Client: The target is a bacterial clan AA aspartic protease.

Target sequence: MEIRENIAIFNEWDEVLKKRGIISEVRKVEVEALVDTGAVMILISQDMKEHLGLEDKGKVIVVLADERRIELPKAGTVRVEVAGRSFSTDCLVGPPGCEVLVGHLILEALDLVLDLARGKVIPRPESPFLPTLKMK

Starting minibinder: SRRVLRAFRKMVRNLIERMIGERAKRIVQEILRVAESTDDVEEVIRRIEEQIRKNPDEAIKAALARLLQFLDERNQ

Structure prediction before any mutation:
């Protein structure tokens, strides 16, 4: 069963500059993302990376399920909004038009869990109003 | 504000050591020089904002926005 959520992705530095009145608009995309707990990071498409005006941040080697190794570009920085919570991160960049993936790092950072009965991502029931994160 | 600028100078020195782009690095070094010559956080902010307006490059804007974010978080 696939879980999909509408998310918003913002250029974080645009938000800093808008708050100070230096620019008037924040570059943003709204998209339906596939929640993929087998993935670590968020994956966005090349066309989204360009629309958001993200800075190139090198490359990451990704090991696929068949053990092939590929390089993907990394870009950033974005603020990602999921289920009313947000987290700032860098992204992996896939081919133009590729499906957007939300990996488990995002879910953990936002203290979100899968509700398989409803096919949704929700706040953890034990702490529905305020995220609870482990710090060691 | 002297504590804010001491923390800022330390953060900027560490950032410069990790920066790759030479033009962005030179601009951030200039901001550090200003921060080392004043106790006025608002003067440093004004100089950062000046550099953002002069430089449309996304990497420069990102670096300078990061500096503004640091100061905003610690400014009352």

Consultant: All structures here are predictions, and each effect on binding is a computed judgment of the modelled interface, not a measurement.

Client: What does the binder mutation Ala65Leu do?

Consultant: Computed binding goes down. Ala65, in the binder's fourth helix, nestles against Trp13, Val16 and Leu17 on a target helix. With leucine, the binder sits differently and this position has no consistent partner, suggesting that the space suits only a small side chain.

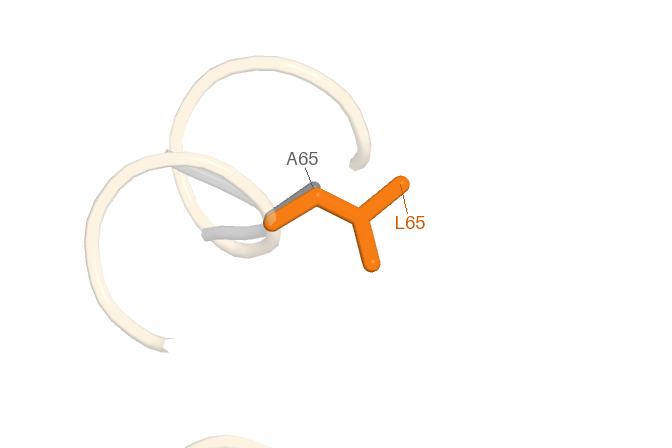
Close-up of Ala65Leu, with no target residue near enough to draw; throughout, old side chains are gray, new ones orange and target residues blue. The close-ups each come from a single predicted structure, whose polar contacts are dashed; the description keeps to bonds found in a majority of the models.

Client: And Leu68Phe, on the same helix?

Consultant: Predicted affinity decreases sharply. Leu68 rests against the target's Arg20, whereas the phenylalanine variant cannot be placed reliably on the target. The ring may be too bulky for its present surroundings.

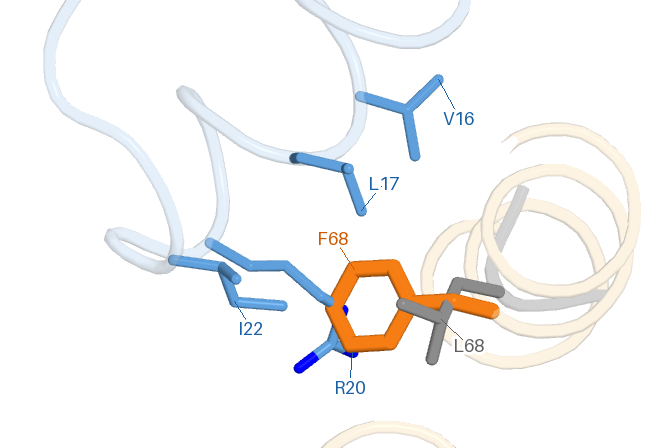
Leu68Phe overlaid near target Val16, Leu17, Arg20 and Ile22.

Client: How does Glu58Ala fare?

Consultant: It underperforms badly in silico. Glu58, early in the fourth helix, forms a salt bridge with Arg27 in a target loop. Alanine has neither the charge nor the reach for that, and no dependable binding mode emerges.

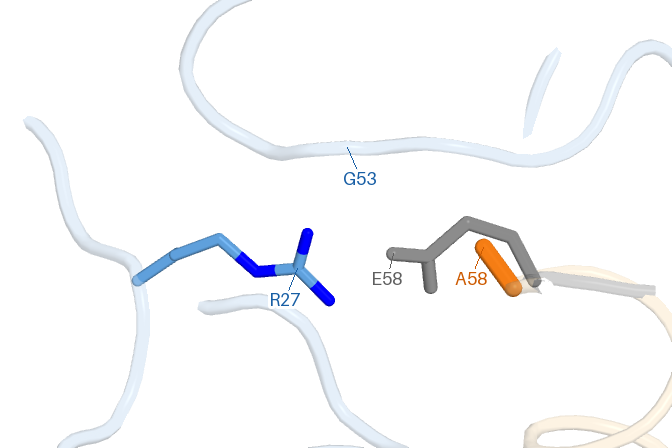
Glu58Ala overlaid near target Arg27 and Gly53.

Client: What about Lys61Glu?

Consultant: Predicted binding is essentially unchanged. Lys61, also in the fourth helix, puts a positive charge close to the target's positive Arg27. Reversing it might seem helpful, but the binder shifts and the glutamate finds no lasting partner. The starting design remains the best design so far.

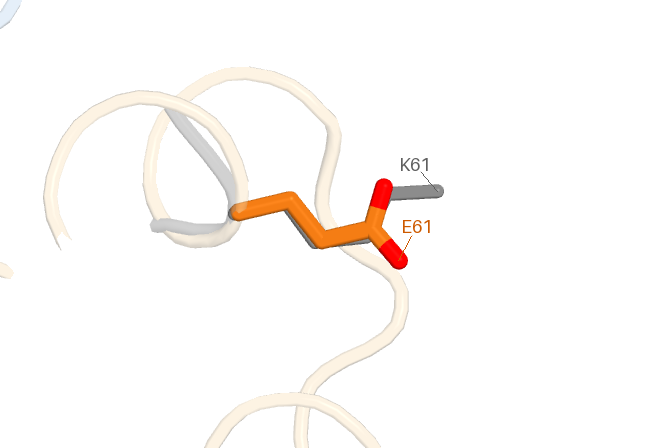
Overlay of Lys61Glu, with no target residue within drawing range.

Client: What happens with Ala62Asp?

Consultant: Computed binding goes down steeply. The methyl group of the neighboring Ala62 lies against the target's Trp13, and with aspartate the modelled complex becomes unreliable. A carboxylate is costly to strip of water, so it is probably a poor match for that aromatic surface.

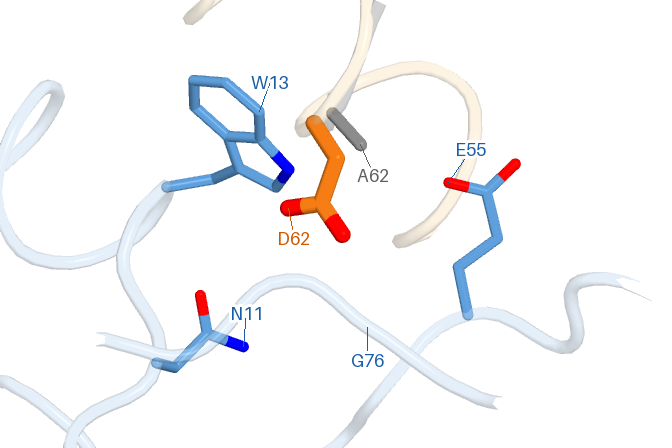
Ala62Asp overlaid near target Asn11, Trp13 and Glu55.

Client: And Asp72Leu?

Consultant: Predicted binding is greatly reduced. Asp72, toward the end of the fourth helix, makes a salt bridge with the target's Arg20. Leucine cannot pair with that charge, which plausibly explains why the variant has no convincing placement.

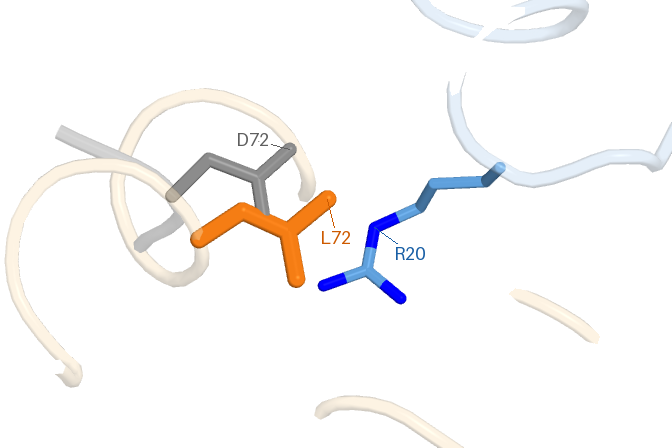
Asp72Leu overlaid near target Arg20.

Client: What does Gln69Tyr do?

Consultant: Predicted affinity decreases. From the fourth helix, Gln69 hydrogen-bonds to the target's Glu12 while lying against Trp13 and Val16. The tyrosine variant's position is uncertain, but a large, rigid ring may be unable to copy the slender glutamine's mix of polar and nonpolar contacts.

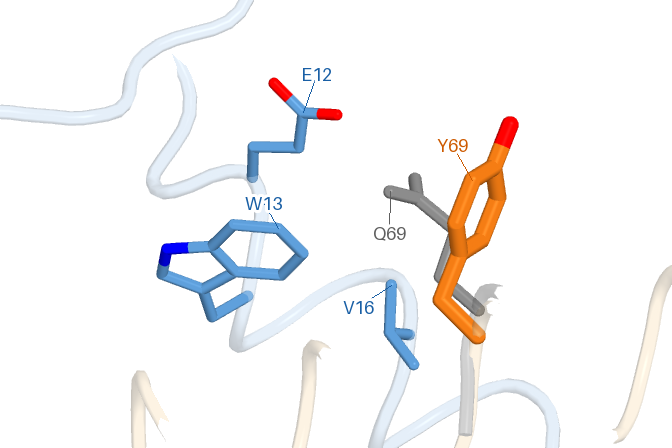
Gln69Tyr with target Glu12, Trp13 and Val16.

Client: How about Glu58Thr?

Consultant: It underperforms by a wide margin in silico, again without a trustworthy complex. Threonine is polar, but it is short and neutral, so it cannot replace the salt bridge to the target's Arg27. Polarity alone appears insufficient here.

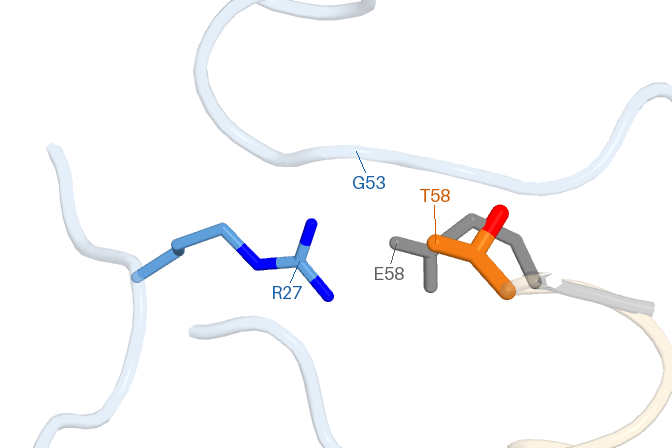
Glu58Thr overlaid near target Arg27 and Gly53.

Client: And Glu58Asp together with Arg66His?

Consultant: Computed binding goes down. Asp58 keeps the salt bridge to the target's Arg27, and His66 leans on Trp13 from the fourth helix just as arginine does. The binder's Lys61 even picks up contact with the target's Leu17. These contacts don't explain the decline, and neither mutation can be blamed individually. The starting design stays.

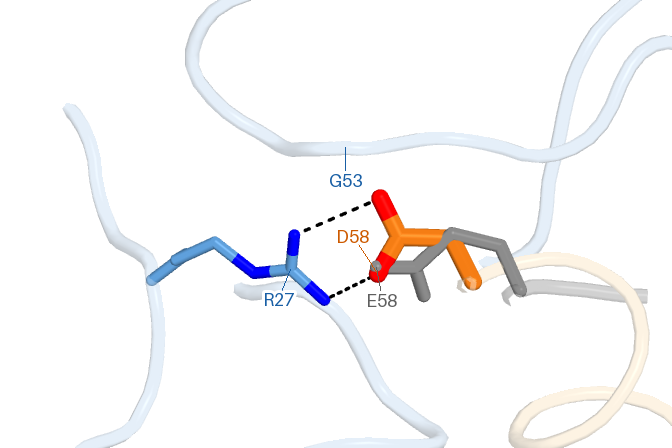
Glu58Asp with target Arg27 and Gly53.

Client: What comes of Ile52Val with Leu68Phe?

Consultant: Predicted binding is improved, making this the best design so far, and both mutations carry forward. Where Leu68 meets only the target's Arg20, Phe68 also reaches Leu17 and Ile22. In the binder's third helix, the change from Ile52 to valine keeps the contact with Leu17 but gives up Ile22. The binder's Arg53 now touches Ile22, while its Glu49 loses a salt bridge to Arg20.

Client: How does that square with the trial of Leu68Phe alone?

Consultant: Valine is one carbon smaller than isoleucine, so it may free the room that the ring needs to cover this hydrophobic patch. Phe68 evidently depends on its surroundings, though there is no trial of Val52 alone to show what it contributes by itself.

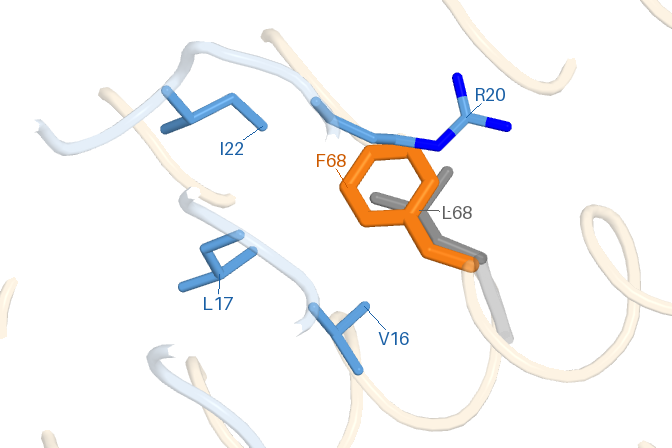
Leu68Phe with target Val16, Leu17, Arg20 and Ile22.

Client: What does Glu49Ser do to that design?

Consultant: Predicted affinity stays about level, and the mutation is not kept. Glu49, in the third helix, now only grazes the target's Arg20 and Ile22, and serine just brushes Ile22. The binder's Val52 takes over from Arg53 against Ile22. With its salt bridge already gone, this glutamate seems to have little to lose.

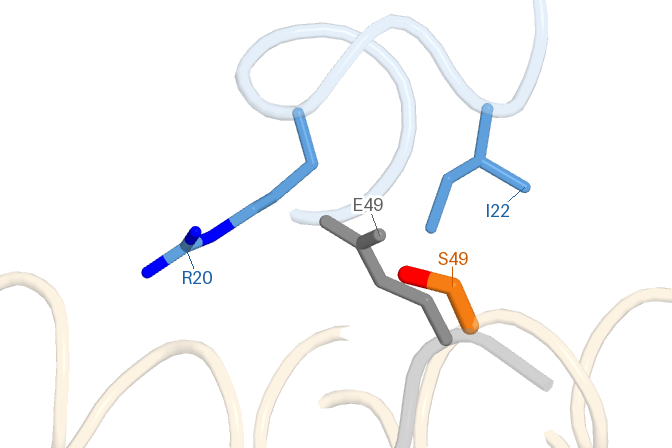
Glu49Ser with target Arg20 and Ile22.

Client: And Glu58Pro?

Consultant: Predicted binding is severely reduced, with no credible docked arrangement. In the best design so far, Glu58 pairs with the target's Arg27 and touches Gly53. Proline removes the charge and constrains the backbone, and either could contribute.

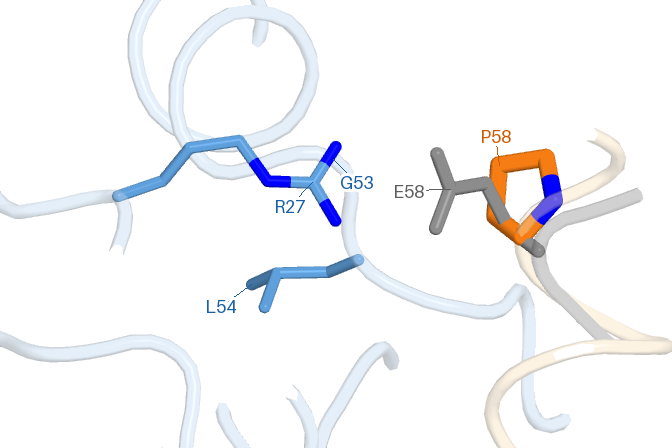
Glu58Pro with target Arg27, Gly53 and Leu54.

Client: What about Ala65Ser?

Consultant: Computed binding holds roughly steady, so alanine stays. The binder does reposition, and serine only skims the target's Trp13, where alanine fits against Trp13, Val16 and Leu17. Alongside the leucine trial, this suggests that small size matters more here than hydrophobicity, although the altered placement makes that tentative.

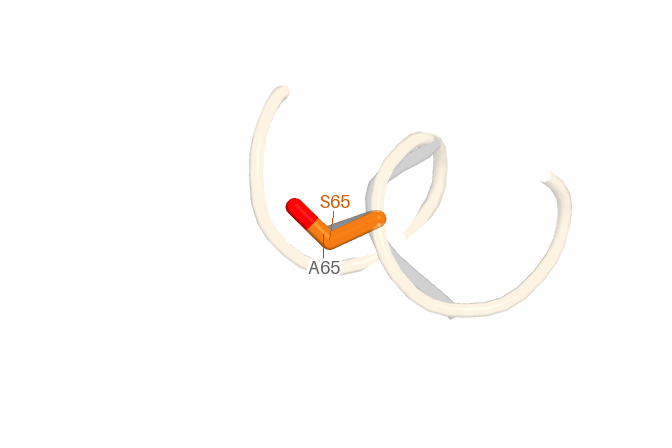
Overlay of Ala65Ser, with no target residue close enough to show.

Client: How does Ile45Glu fare?

Consultant: It outperforms the best design so far in silico and takes its place. Ile45, in the third helix, simply rests against the target's Arg20. Glutamate preserves that contact and adds a salt bridge, so the arginine now pairs with both Glu45 and Asp72 of the binder. That added charge pairing is the likely source of the gain.

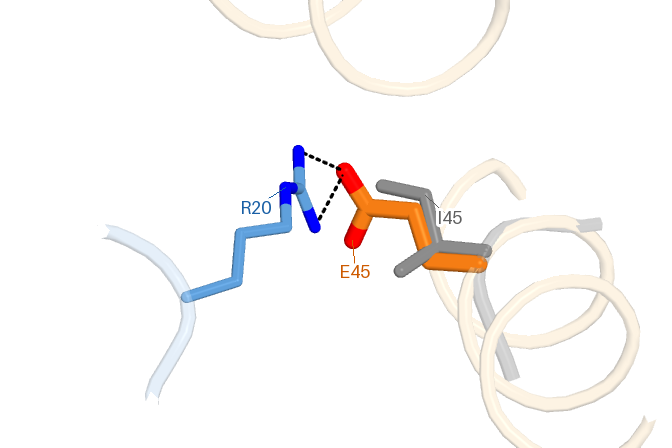
Ile45Glu with target Arg20.

Client: And Ala59Gly?

Consultant: Predicted binding is much the same, and the mutation is left behind. Ala59, early in the fourth helix, touches Glu55 on a target strand, while glycine hardly reaches it. That methyl contact appears to contribute little.

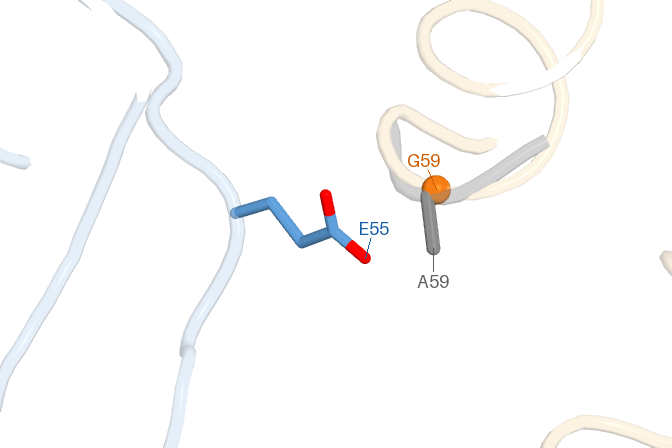
Ala59Gly with target Glu55.

Client: What happens with Asp72His?

Consultant: Predicted affinity decreases dramatically. The salt bridge to the target's Arg20 disappears, the binder adopts another placement, and histidine makes no persistent contact. Taken with the leucine trial, this points to a need for negative charge at position 72, even with Glu45 present.

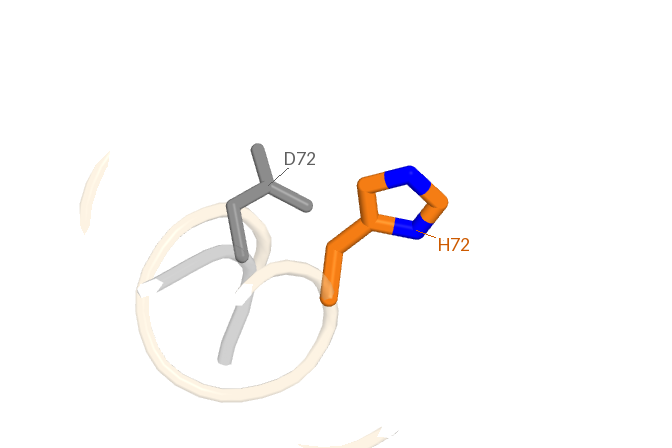
Overlay of Asp72His, with no target residue near enough to appear.

Client: What about Glu45Leu?

Consultant: Computed binding goes down a long way, so Glu45 stays. Leucine still lies against the target's Arg20 but cannot form the salt bridge. As with the original isoleucine, nonpolar contact alone seems to serve this arginine less well than an acid does.

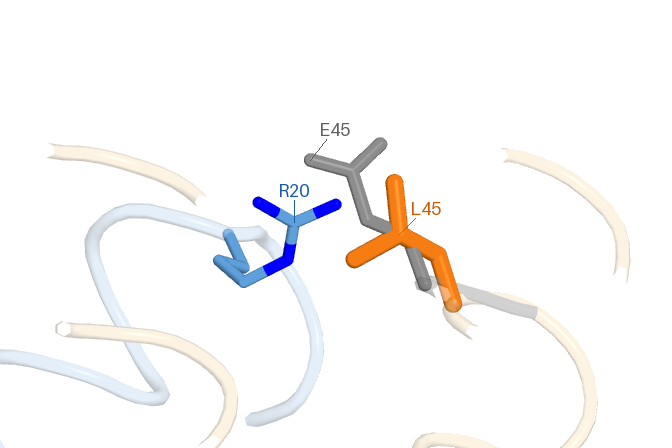
Glu45Leu with target Arg20.

Client: And Lys61Tyr?

Consultant: Predicted affinity increases, and this becomes the best design so far. In place of a lysine uncomfortably near the target's Arg27, tyrosine lies against Trp13 and Leu17 and hydrogen-bonds to Asp14. Since glutamate here brings no gain, these new contacts probably matter more than relieving the repulsion.

The surroundings adjust too. The binder's Val52 replaces Arg53 against the target's Ile22, and Glu58 trades its Arg27 salt bridge for contact with Leu54 and Glu55. That bridge is therefore dispensable in this design.

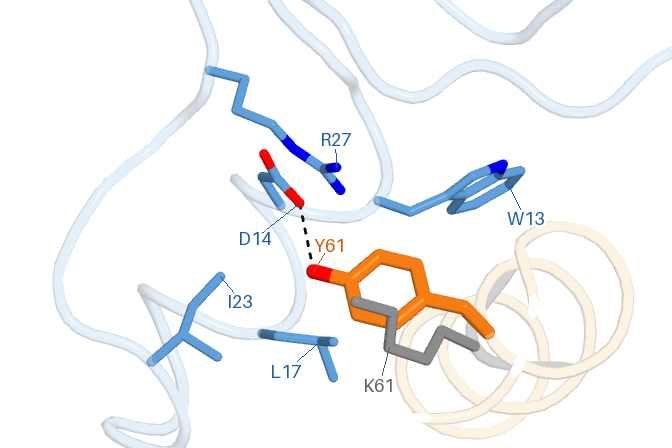
Lys61Tyr with target Trp13, Asp14, Leu17, Ile23 and Arg27.

Client: What do Glu58Lys and Arg66Phe do together?

Consultant: The pair underperforms heavily in silico and is not kept. Beforehand, Glu58 sits against the target's Leu54 and Glu55, and Arg66 against Trp13; afterward, the complex is too uncertain to assign contacts. Lysine might be repelled by the nearby Arg27, or phenylalanine might fit poorly beside Trp13, but this trial cannot separate them.

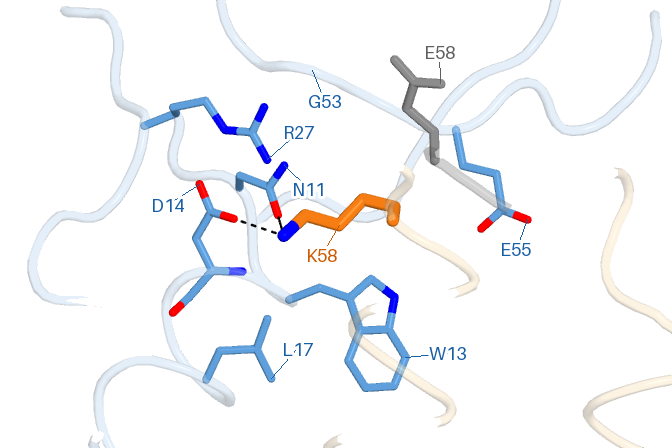
Glu58Lys overlaid near target residues including Trp13, Arg27, Gly53 and Glu55.

Client: Which design is best overall?

Consultant: The one carrying Ile45Glu, Ile52Val, Lys61Tyr and Leu68Phe. Its predicted binding is greatly improved over the start, and its interface is modelled with confidence.

Final sequence: SRRVLRAFRKMVRNLIERMIGERAKRIVQEILRVAESTDDVEEVERRIEEQVRKNPDEAIYAALARLFQFLDERNQ

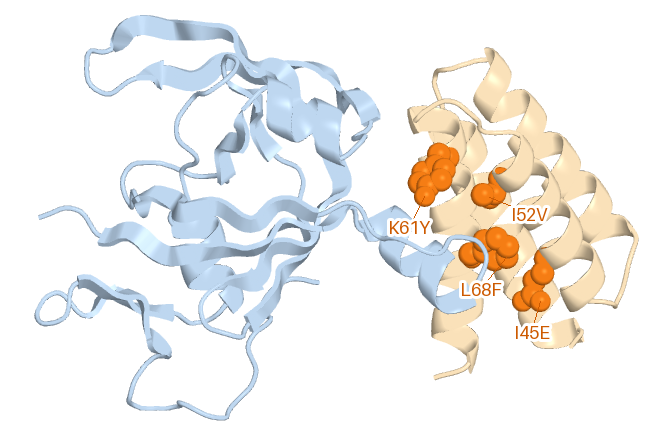
The whole final complex, with the target pale blue, the binder pale orange and side chains that differ from the start as orange spheres.

Client: So what does this target want from a binder?

Consultant: The predictions favor covering the target's hydrophobic patch of Trp13, Val16, Leu17 and Ile22 while pairing with the polar groups around it. For Arg20, they favor acids at binder positions 45 and 72. For the patch, they favor tyrosine at 61, which also hydrogen-bonds to Asp14, and phenylalanine at 68 when accompanied by the smaller valine at 52.

Alanine suits positions 62 and 65, close against Trp13, and glutamine suits 69, where it reaches Glu12. Glutamate remains the preferred residue at 58, although its partners vary. Arg66 also lies against Trp13, but no trial changes it alone. Positions 49 and 59 look more forgiving.

The predictions argue against giving up the acids at 45, 58 or 72, putting aspartate at 62, adding bulk at 65 or 69, or introducing Phe68 while Ile52 is still in place.